# Reading a minibinder interface on a YbjN domain protein

The surface in question was a stretch of β-sheet, with a neighboring helix and loops, on a YbjN domain-containing protein from Henriciella. The binder was a 64-residue miniprotein. All structures and binding effects here were computed, not measured.

Target sequence: MRTIAALIIAASAAMTAMAEPITLREAMQEFRNRGAGQVEGVLLHGVPVIKGTIEEQAFTASMFQCDVPDYACRVVIARSCVDMMSIGAAEALQLANTYNLQIEPRGYALVSRASSGSASLCVQSRYDLGGDSVFDMSETFEWRETVTEFDEFINQARRSAVARNLLTN

Starting binder: MKIKKEIKILKKKNGKTLYLLISDDSVSIGLKDGDKEEVFEISPKSNKQEIKDQIKFFLIELEF

Modelled complex:
Amino acid sequence: MRTIAALIIAASAAMTAMAEPITLREAMQEFRNRGAGQVEGVLLHGVPVIKGTIEEQAFTASMFQCDVPDYACRVVIARSCVDMMSIGAAEALQLANTYNLQIEPRGYALVSRASSGSASLCVQSRYDLGGDSVFDMSETFEWRETVTEFDEFINQARRSAVARNLLTN
Amino acid sequence: MKIKKEIKILKKKNGKTLYLLISDDSVSIGLKDGDKEEVFEISPKSNKQEIKDQIKFFLIELEF
Repeated sequence: MRTIAALIIAASAAMTAMAEPITLREAMQEFRNRGAGQVEGVLLHGVPVIKGTIEEQAFTASMFQCDVPDYACRVVIARSCVDMMSIGAAEALQLANTYNLQIEPRGYALVSRASSGSASLCVQSRYDLGGDSVFDMSETFEWRETVTEFDEFINQARRSAVARNLLTN
Repeated sequence: MKIKKEIKILKKKNGKTLYLLISDDSVSIGLKDGDKEEVFEISPKSNKQEIKDQIKFFLIELEF
């Protein structure tokens, strides 16, 4: 029965795309499948770059460890930043450190700041899209969940800061 | 009171500077763009390839 063979080939191709290096187009579709909107991709100086929106937050992703010349890649690094206009860079750094010291944070927090005093608090995640990593399955490609977790972390931190100010007055 | 930090410039381009900030207990990657500055602390658990990929991520930022 060739229908079973066709199903197996199609499933193998899909699993190969998920477990093996993937192209820019395939990565863009994975972001869309997982809730990203306005997904755009370019090759920038030979590096595949993705931009989009997830949970109404802008993000950028870049792809690495790519096979030349097909640009099928094994790594995606995604980053999303939240503007921290109301707090200074020192407080943003303290929040980033607190996030990073959690037992199993979904991402890595960092601060982007300007000398004007403005700061952005960013979350970044690395996804291994090929190889035999425990994190290379589709379950580890949880960018939406990472952005959601980070937003909840910031909101909880803001509520705690308000509570501290009320108690000290 | 020992301040044990070393700055290593990795690349300058388009008015931007990519650097390493090395201390006794941490290494960070920094990107300065005029009056903006981003710093990413490298996890002690990072392997060599993860560090390379992170540096390349910031190298792409130099081109913007």

Every mutation was made in the binder, on the best design so far (the current lead).

## Round 1: E38D, F64I

Making E38D and F64I lowered predicted binding. They shortened an acid on the binder's fourth strand and swapped its terminal aromatic for a branched aliphatic. Neither the start nor this variant docked convincingly, so contacts offered no explanation.

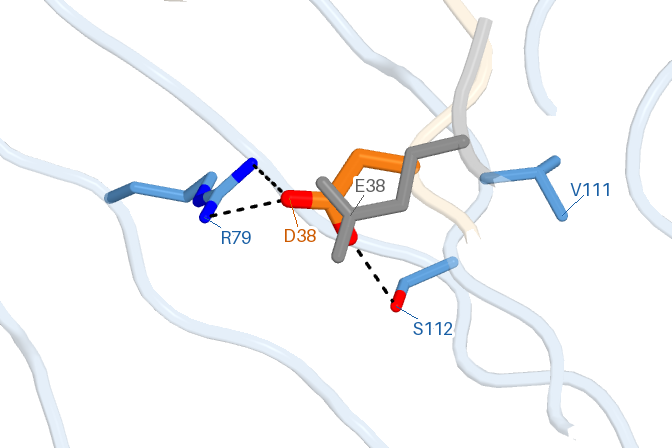
E38D near target Arg79, Val111 and Ser112, with the old side chain gray, the new one orange and target residues blue. In every panel, a dashed line is a polar contact in that particular model; some don't hold up in repeat predictions, and the text doesn't count them.

## Round 2: E37Q

My read on E37Q was a probable loss in predicted affinity. It removed a charge from the same strand, but with no reliable pose the cause stayed unclear.

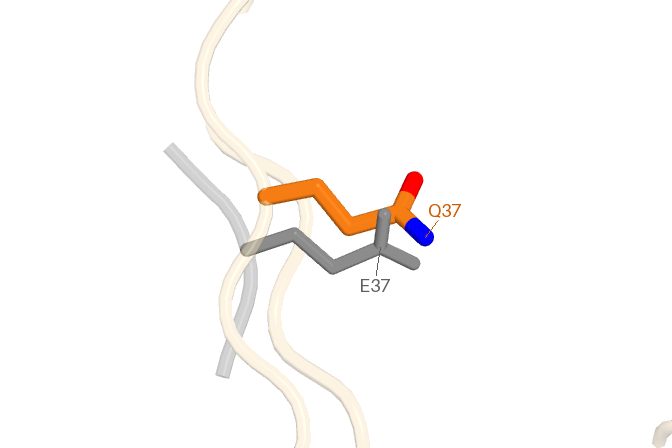
E37Q, with the old binder laid onto the new pose and no target residue close enough to draw.

## Round 3: F40Y, E41V, Q54M, I60A

F40Y, E41V, Q54M and I60A gave what was likely a poorer binder in the model. Two changes sat on the strand and two on the helix, and the binder still had no settled placement.

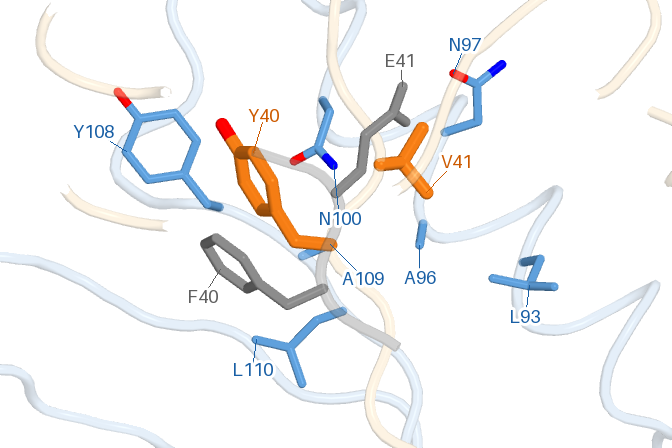
F40Y and E41V near target Leu93, Asn97, Tyr108 and Leu110.

## Round 4: Q54N

The Q54N variant was predicted to bind worse. It shortened a helix amide by one carbon, again without a trustworthy pose to interpret. The start remained the current lead.

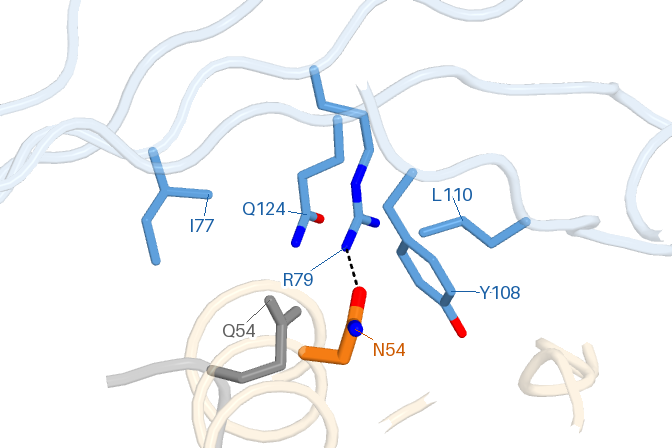
Q54N near target Ile77, Arg79 and Gln124.

## Round 5: F64L

With F64L applied, predicted binding was enhanced, and this became the current lead. A credible pose appeared, with the binder's terminal Leu64 against target Leu44. That hydrophobic pairing may have helped, though greasiness alone was no explanation: Phe had not produced a clear pose, nor had Ile alongside E38D.

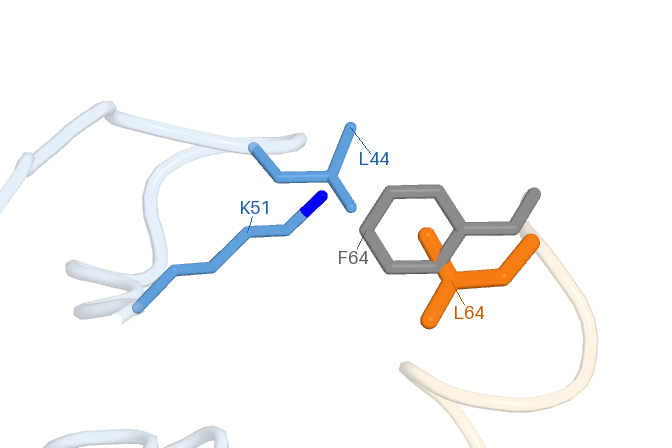
F64L near target Leu44 and Lys51.

## Round 6: K56L

Following K56L, the binder was expected to hold the target far less tightly. Binder Lys56 had rested against target Phe64, and the pose became uncertain without it. Leucine ordinarily suits an aromatic neighbor, so that contact did not explain the drop.

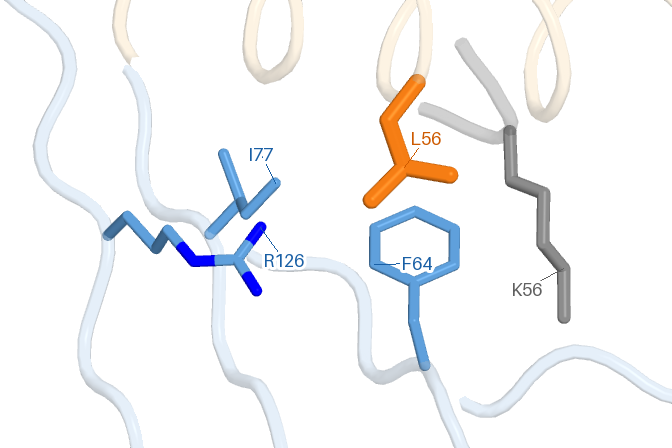
K56L near target Phe64, Ile77 and Arg126.

## Round 7: Q54N, K56L

Making Q54N and K56L together sent predicted binding sharply down. Binder Gln54 had hydrogen-bonded to target Gln124, and the variant had no dependable pose. K56L alone had already caused a large loss, so the share due to Q54N was unknown.

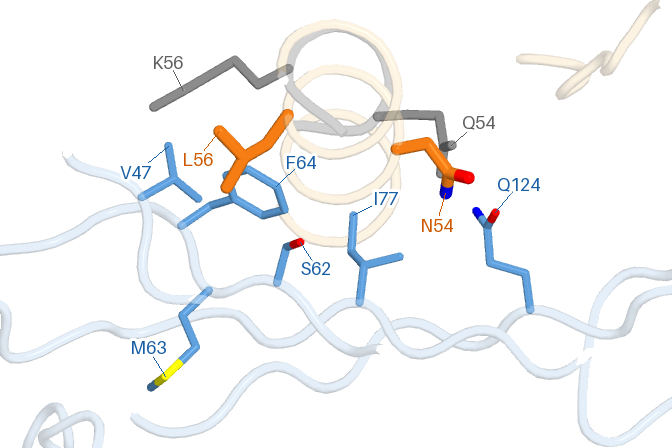
Q54N and K56L laid onto the earlier pose, near target Phe64, Ile77 and Gln124.

## Round 8: F40L, E41M, D53V, F57D

I read F40L, E41M, D53V and F57D as a large loss in computed affinity. Binder Asp53 had formed a salt bridge with target Arg126, which valine cannot do. Binder Phe57 had covered target Ser62, Phe64, Ile77 and Arg79, a partly greasy patch where an acid could be costly to bury. Either change might have unsettled the docking, which became unreliable.

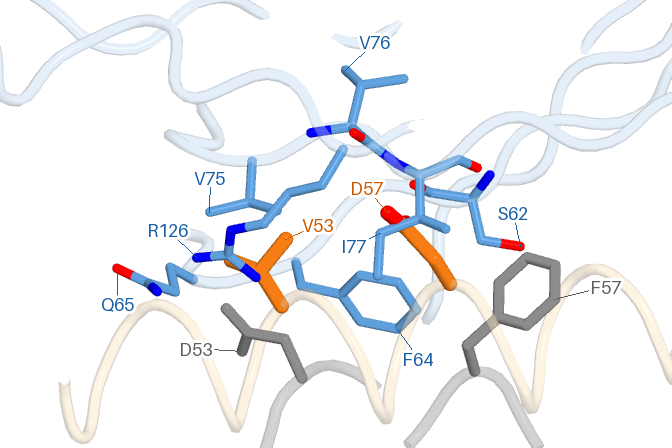
F57D and D53V laid onto the earlier pose, near target Phe64, Ile77 and Arg126.

## Round 9: E41Q, Q49K, F57L, L64S

E41Q, Q49K, F57L and L64S made a likely poorer binder by prediction. Serine replaced the leucine that had met target Leu44, and binder position 57 lost its ring. The pose was no longer well defined, and no single mutation could be blamed.

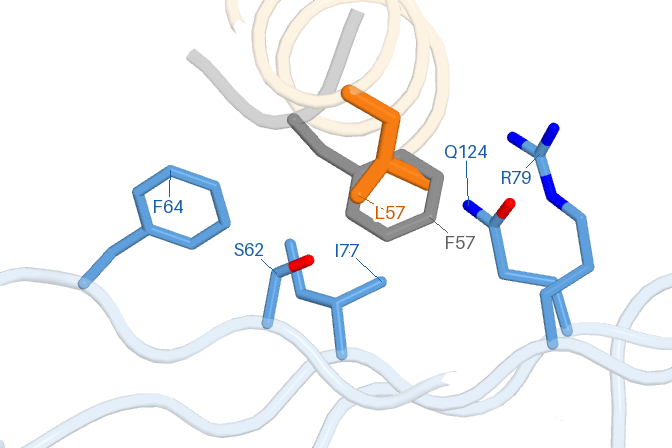
F57L near target Phe64, Ile77 and Arg79.

## Round 10: F40Q, F57I

The F40Q and F57I variant was modelled to bind better and became the current lead. Binder Phe40 had leaned on target Tyr108. In a shifted pose, Gln40 hydrogen-bonded to target Arg79 and Ser112 and lay against Leu110. Binder Ile57 kept contact with target Phe64 and Ile77, while binder Glu37 gained backbone pairing with target Ser115. An amide plausibly suited those polar partners, but the two mutations were never separated.

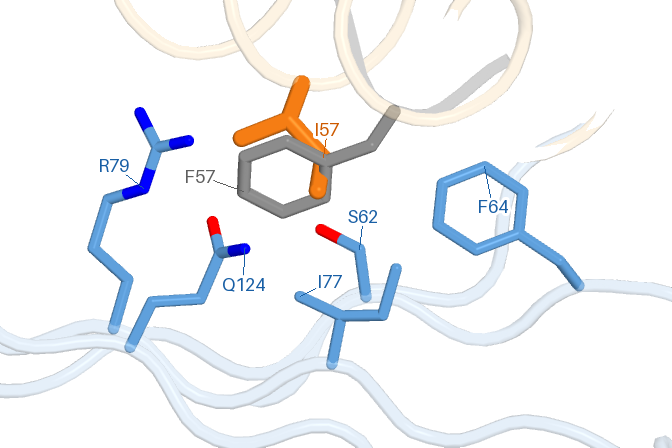
F57I near target Phe64, Ile77 and Arg79.

## Round 11: E37D, Q40Y, K56D, I60A

With E37D, Q40Y, K56D and I60A applied, predicted binding was greatly reduced. Binder Tyr40 still bonded to target Arg79 but lost the bond to Ser112, and binder Asp37 kept only the backbone pairing with target Ser115. Binder Ala60 reached target Val47 but no longer Val49, and binder Asp56 put an acid against target Phe64. These costs may have added up.

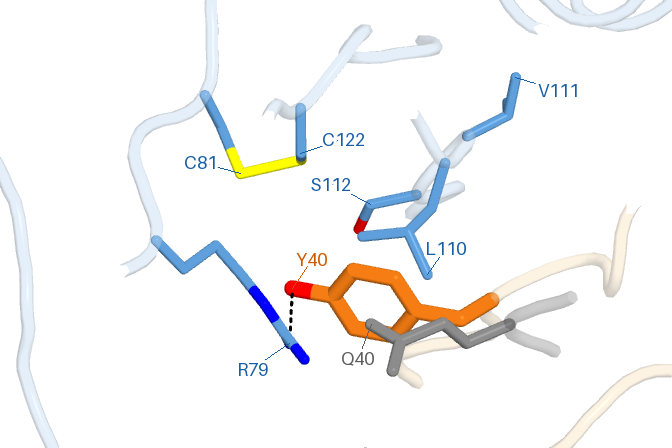
Q40Y near target Arg79, Leu110 and Ser112.

## Round 12: E41I, I42L, E50Q, K56L

Following E41I, I42L, E50Q and K56L, the binder was predicted to bind more tightly and took over as the current lead. Binder Ile41 kept its backbone bond to target Val111 and added side-chain contact with Val111 and Leu93, a natural setting for a hydrophobe. Binder Leu42 now met target Tyr108 and Leu110, and binder Gln50 also reached Tyr108. Binder Leu56 sat against target Phe64. K56L had fared badly before, so its effect apparently depended on the pose or the accompanying mutations.

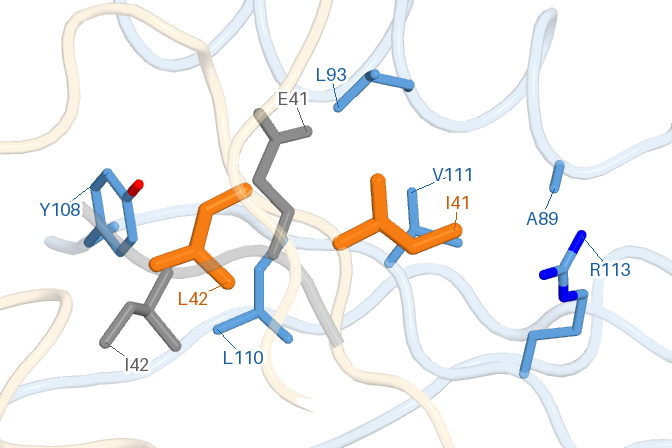
E41I and I42L near target Leu93, Tyr108, Leu110 and Val111.

## Round 13: S43K, Q49N

Making S43K and Q49N cut predicted binding heavily, and the model lost its clear placement. Binder Ser43 had only grazed target Leu93, Asn97 and Tyr108, and lysine may have been too long for that space. Alternatively, the shorter Asn49 may have missed target Arg126, which Gln49 had touched.

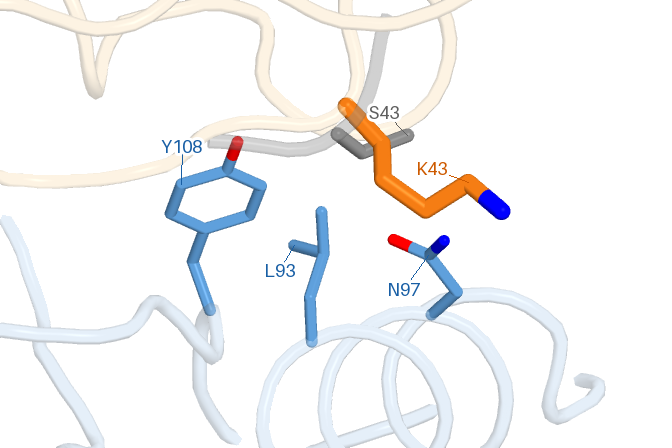
S43K laid onto the earlier pose, near target Leu93, Asn97 and Tyr108.

## Round 14: E38D, I41T

My read on E38D with I41T was a steep fall in predicted affinity. Binder Thr41 kept the backbone bond and its contact with target Leu93, but stopped packing against Val111. New hydrogen bonds from binder Asp38 and Ser43 evidently did not compensate. I suspected the smaller, more polar threonine, though it was not tested alone.

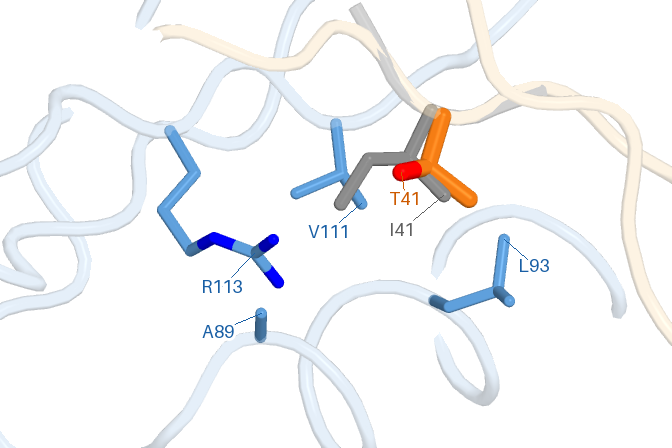
I41T near target Leu93 and Val111.

## Round 15: Q40F, I41E, Q50E, L64F

Q40F, I41E, Q50E and L64F yielded a much poorer binder in the prediction, with no secure pose. All four restored starting residues. Binder position 40 could no longer make side-chain hydrogen bonds, and position 41 put a charge where isoleucine had met target Leu93 and Val111. Both were plausible contributors.

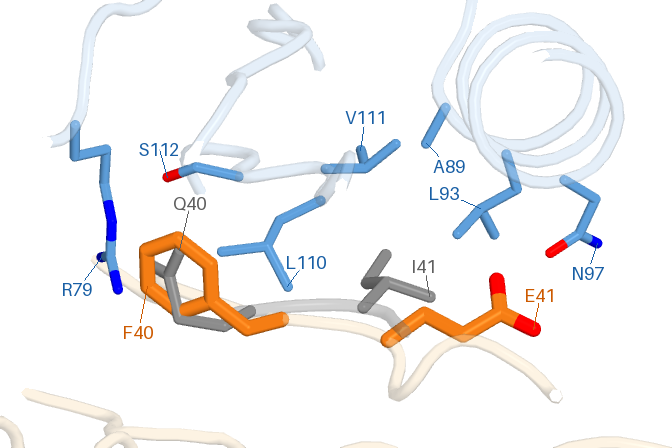
Q40F and I41E near target Arg79, Leu93, Val111 and Ser112.

## Round 16: K48E, K52E, Q54N, L64E

The K48E, K52E, Q54N and L64E variant was computed to bind better and became the current lead. The contacts did not explain why. Binder positions 48 and 52 had no lasting target contact before or after. Binder Asn54 kept a bond to target Arg79 but lost the one to Gln124, and binder Glu64 only brushed target His45, where leucine had packed. The added negative charge may have suited the target's nearby arginines, but that was a guess.

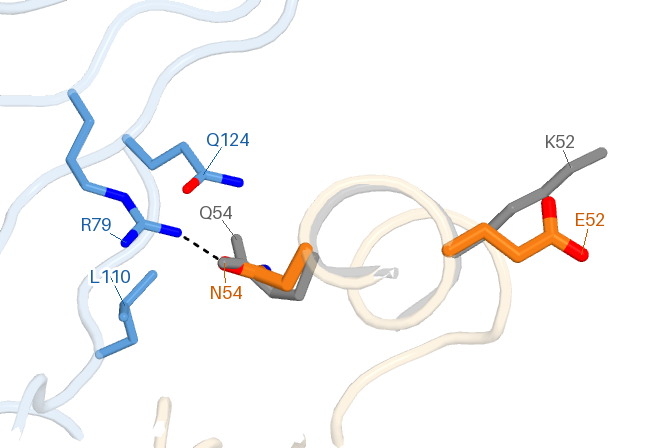
Q54N and K52E, with target Arg79, Leu110 and Gln124.

## Round 17: I41T, L56F, E63L, E64V

With I41T, L56F, E63L and E64V applied, expected binding was strongly reduced. Binder Thr41 again lost side-chain contact with target Val111. The other three kept their partners: target Phe64 for binder position 56, and His45 for positions 63 and 64. The repeat strengthened the case against threonine without isolating it.

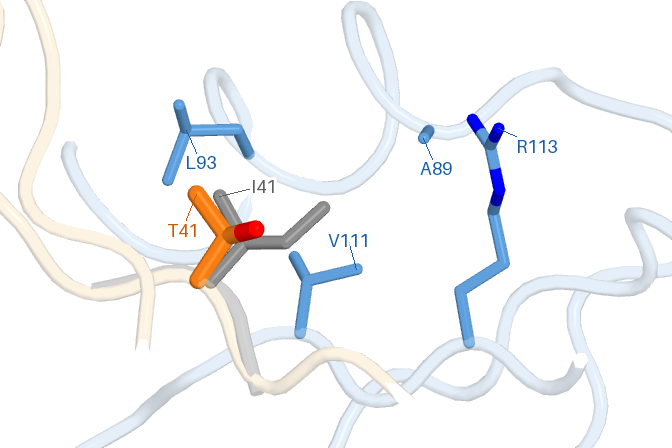
I41T near target Ala89, Leu93 and Val111.

## Round 18: D53Y, I60L, E63R, E64D

Following D53Y, I60L, E63R and E64D, the binder was predicted to bind less tightly. Binder Tyr53 spread over target Phe64, Val75 and Ile77 and bonded to Gln65, but gave up the salt bridge to Arg126. Binder Leu60 lost target Phe64, and binder Gln40 lost target Leu110 and Ser112. The extra packing seemingly did not repay those losses.

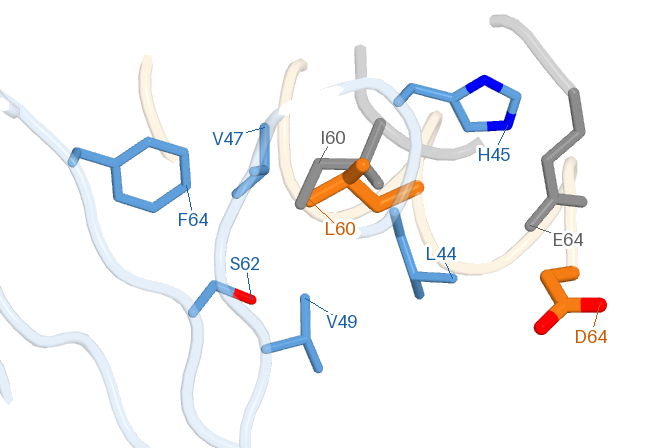
I60L and E64D near target Leu44, His45, Val47 and Phe64.

## What this target wanted

The best design came from round 16. It had a confidently modelled interface and was predicted to bind far better than the start.

Final binder: MKIKKEIKILKKKNGKTLYLLISDDSVSIGLKDGDKEEVQILSPKSNEQQIEDNILIFLIELEE

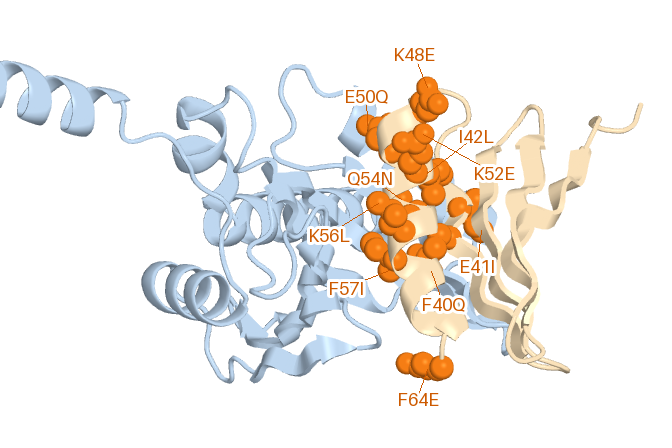
The final complex, with the target pale blue, the binder pale orange and side chains that differ from the start as orange spheres.

Most mutations came in groups, so these preferences are inferences. The predictions favored a binder strand paired with the target's sheet, with the backbones of binder Glu37, Val39 and Ile41 bonded to target Ser115, Arg113 and Val111. Along that strand they favored an amide at 40 for target Arg79 and Ser112, isoleucine at 41 for Leu93 and Val111, and leucine at 42 for Tyr108 and Leu110.

On the binder's helix, they favored an acid at 53 for target Arg126 and an amide at 54 for Arg79. Aliphatic side chains at binder positions 56 and 60 covered target Phe64, with 60 also reaching Leu44 and Val47. Binder Ser46 and Gln50 added contact with target Tyr108.

In the later pose, the predictions disfavored variants carrying an aromatic at binder position 40, threonine or glutamate at 41, lysine at 43, alanine at 60, or a replacement for Asp53. Positions 54, 56 and 64 gave mixed results, so their best residue appeared to depend on the rest of the design.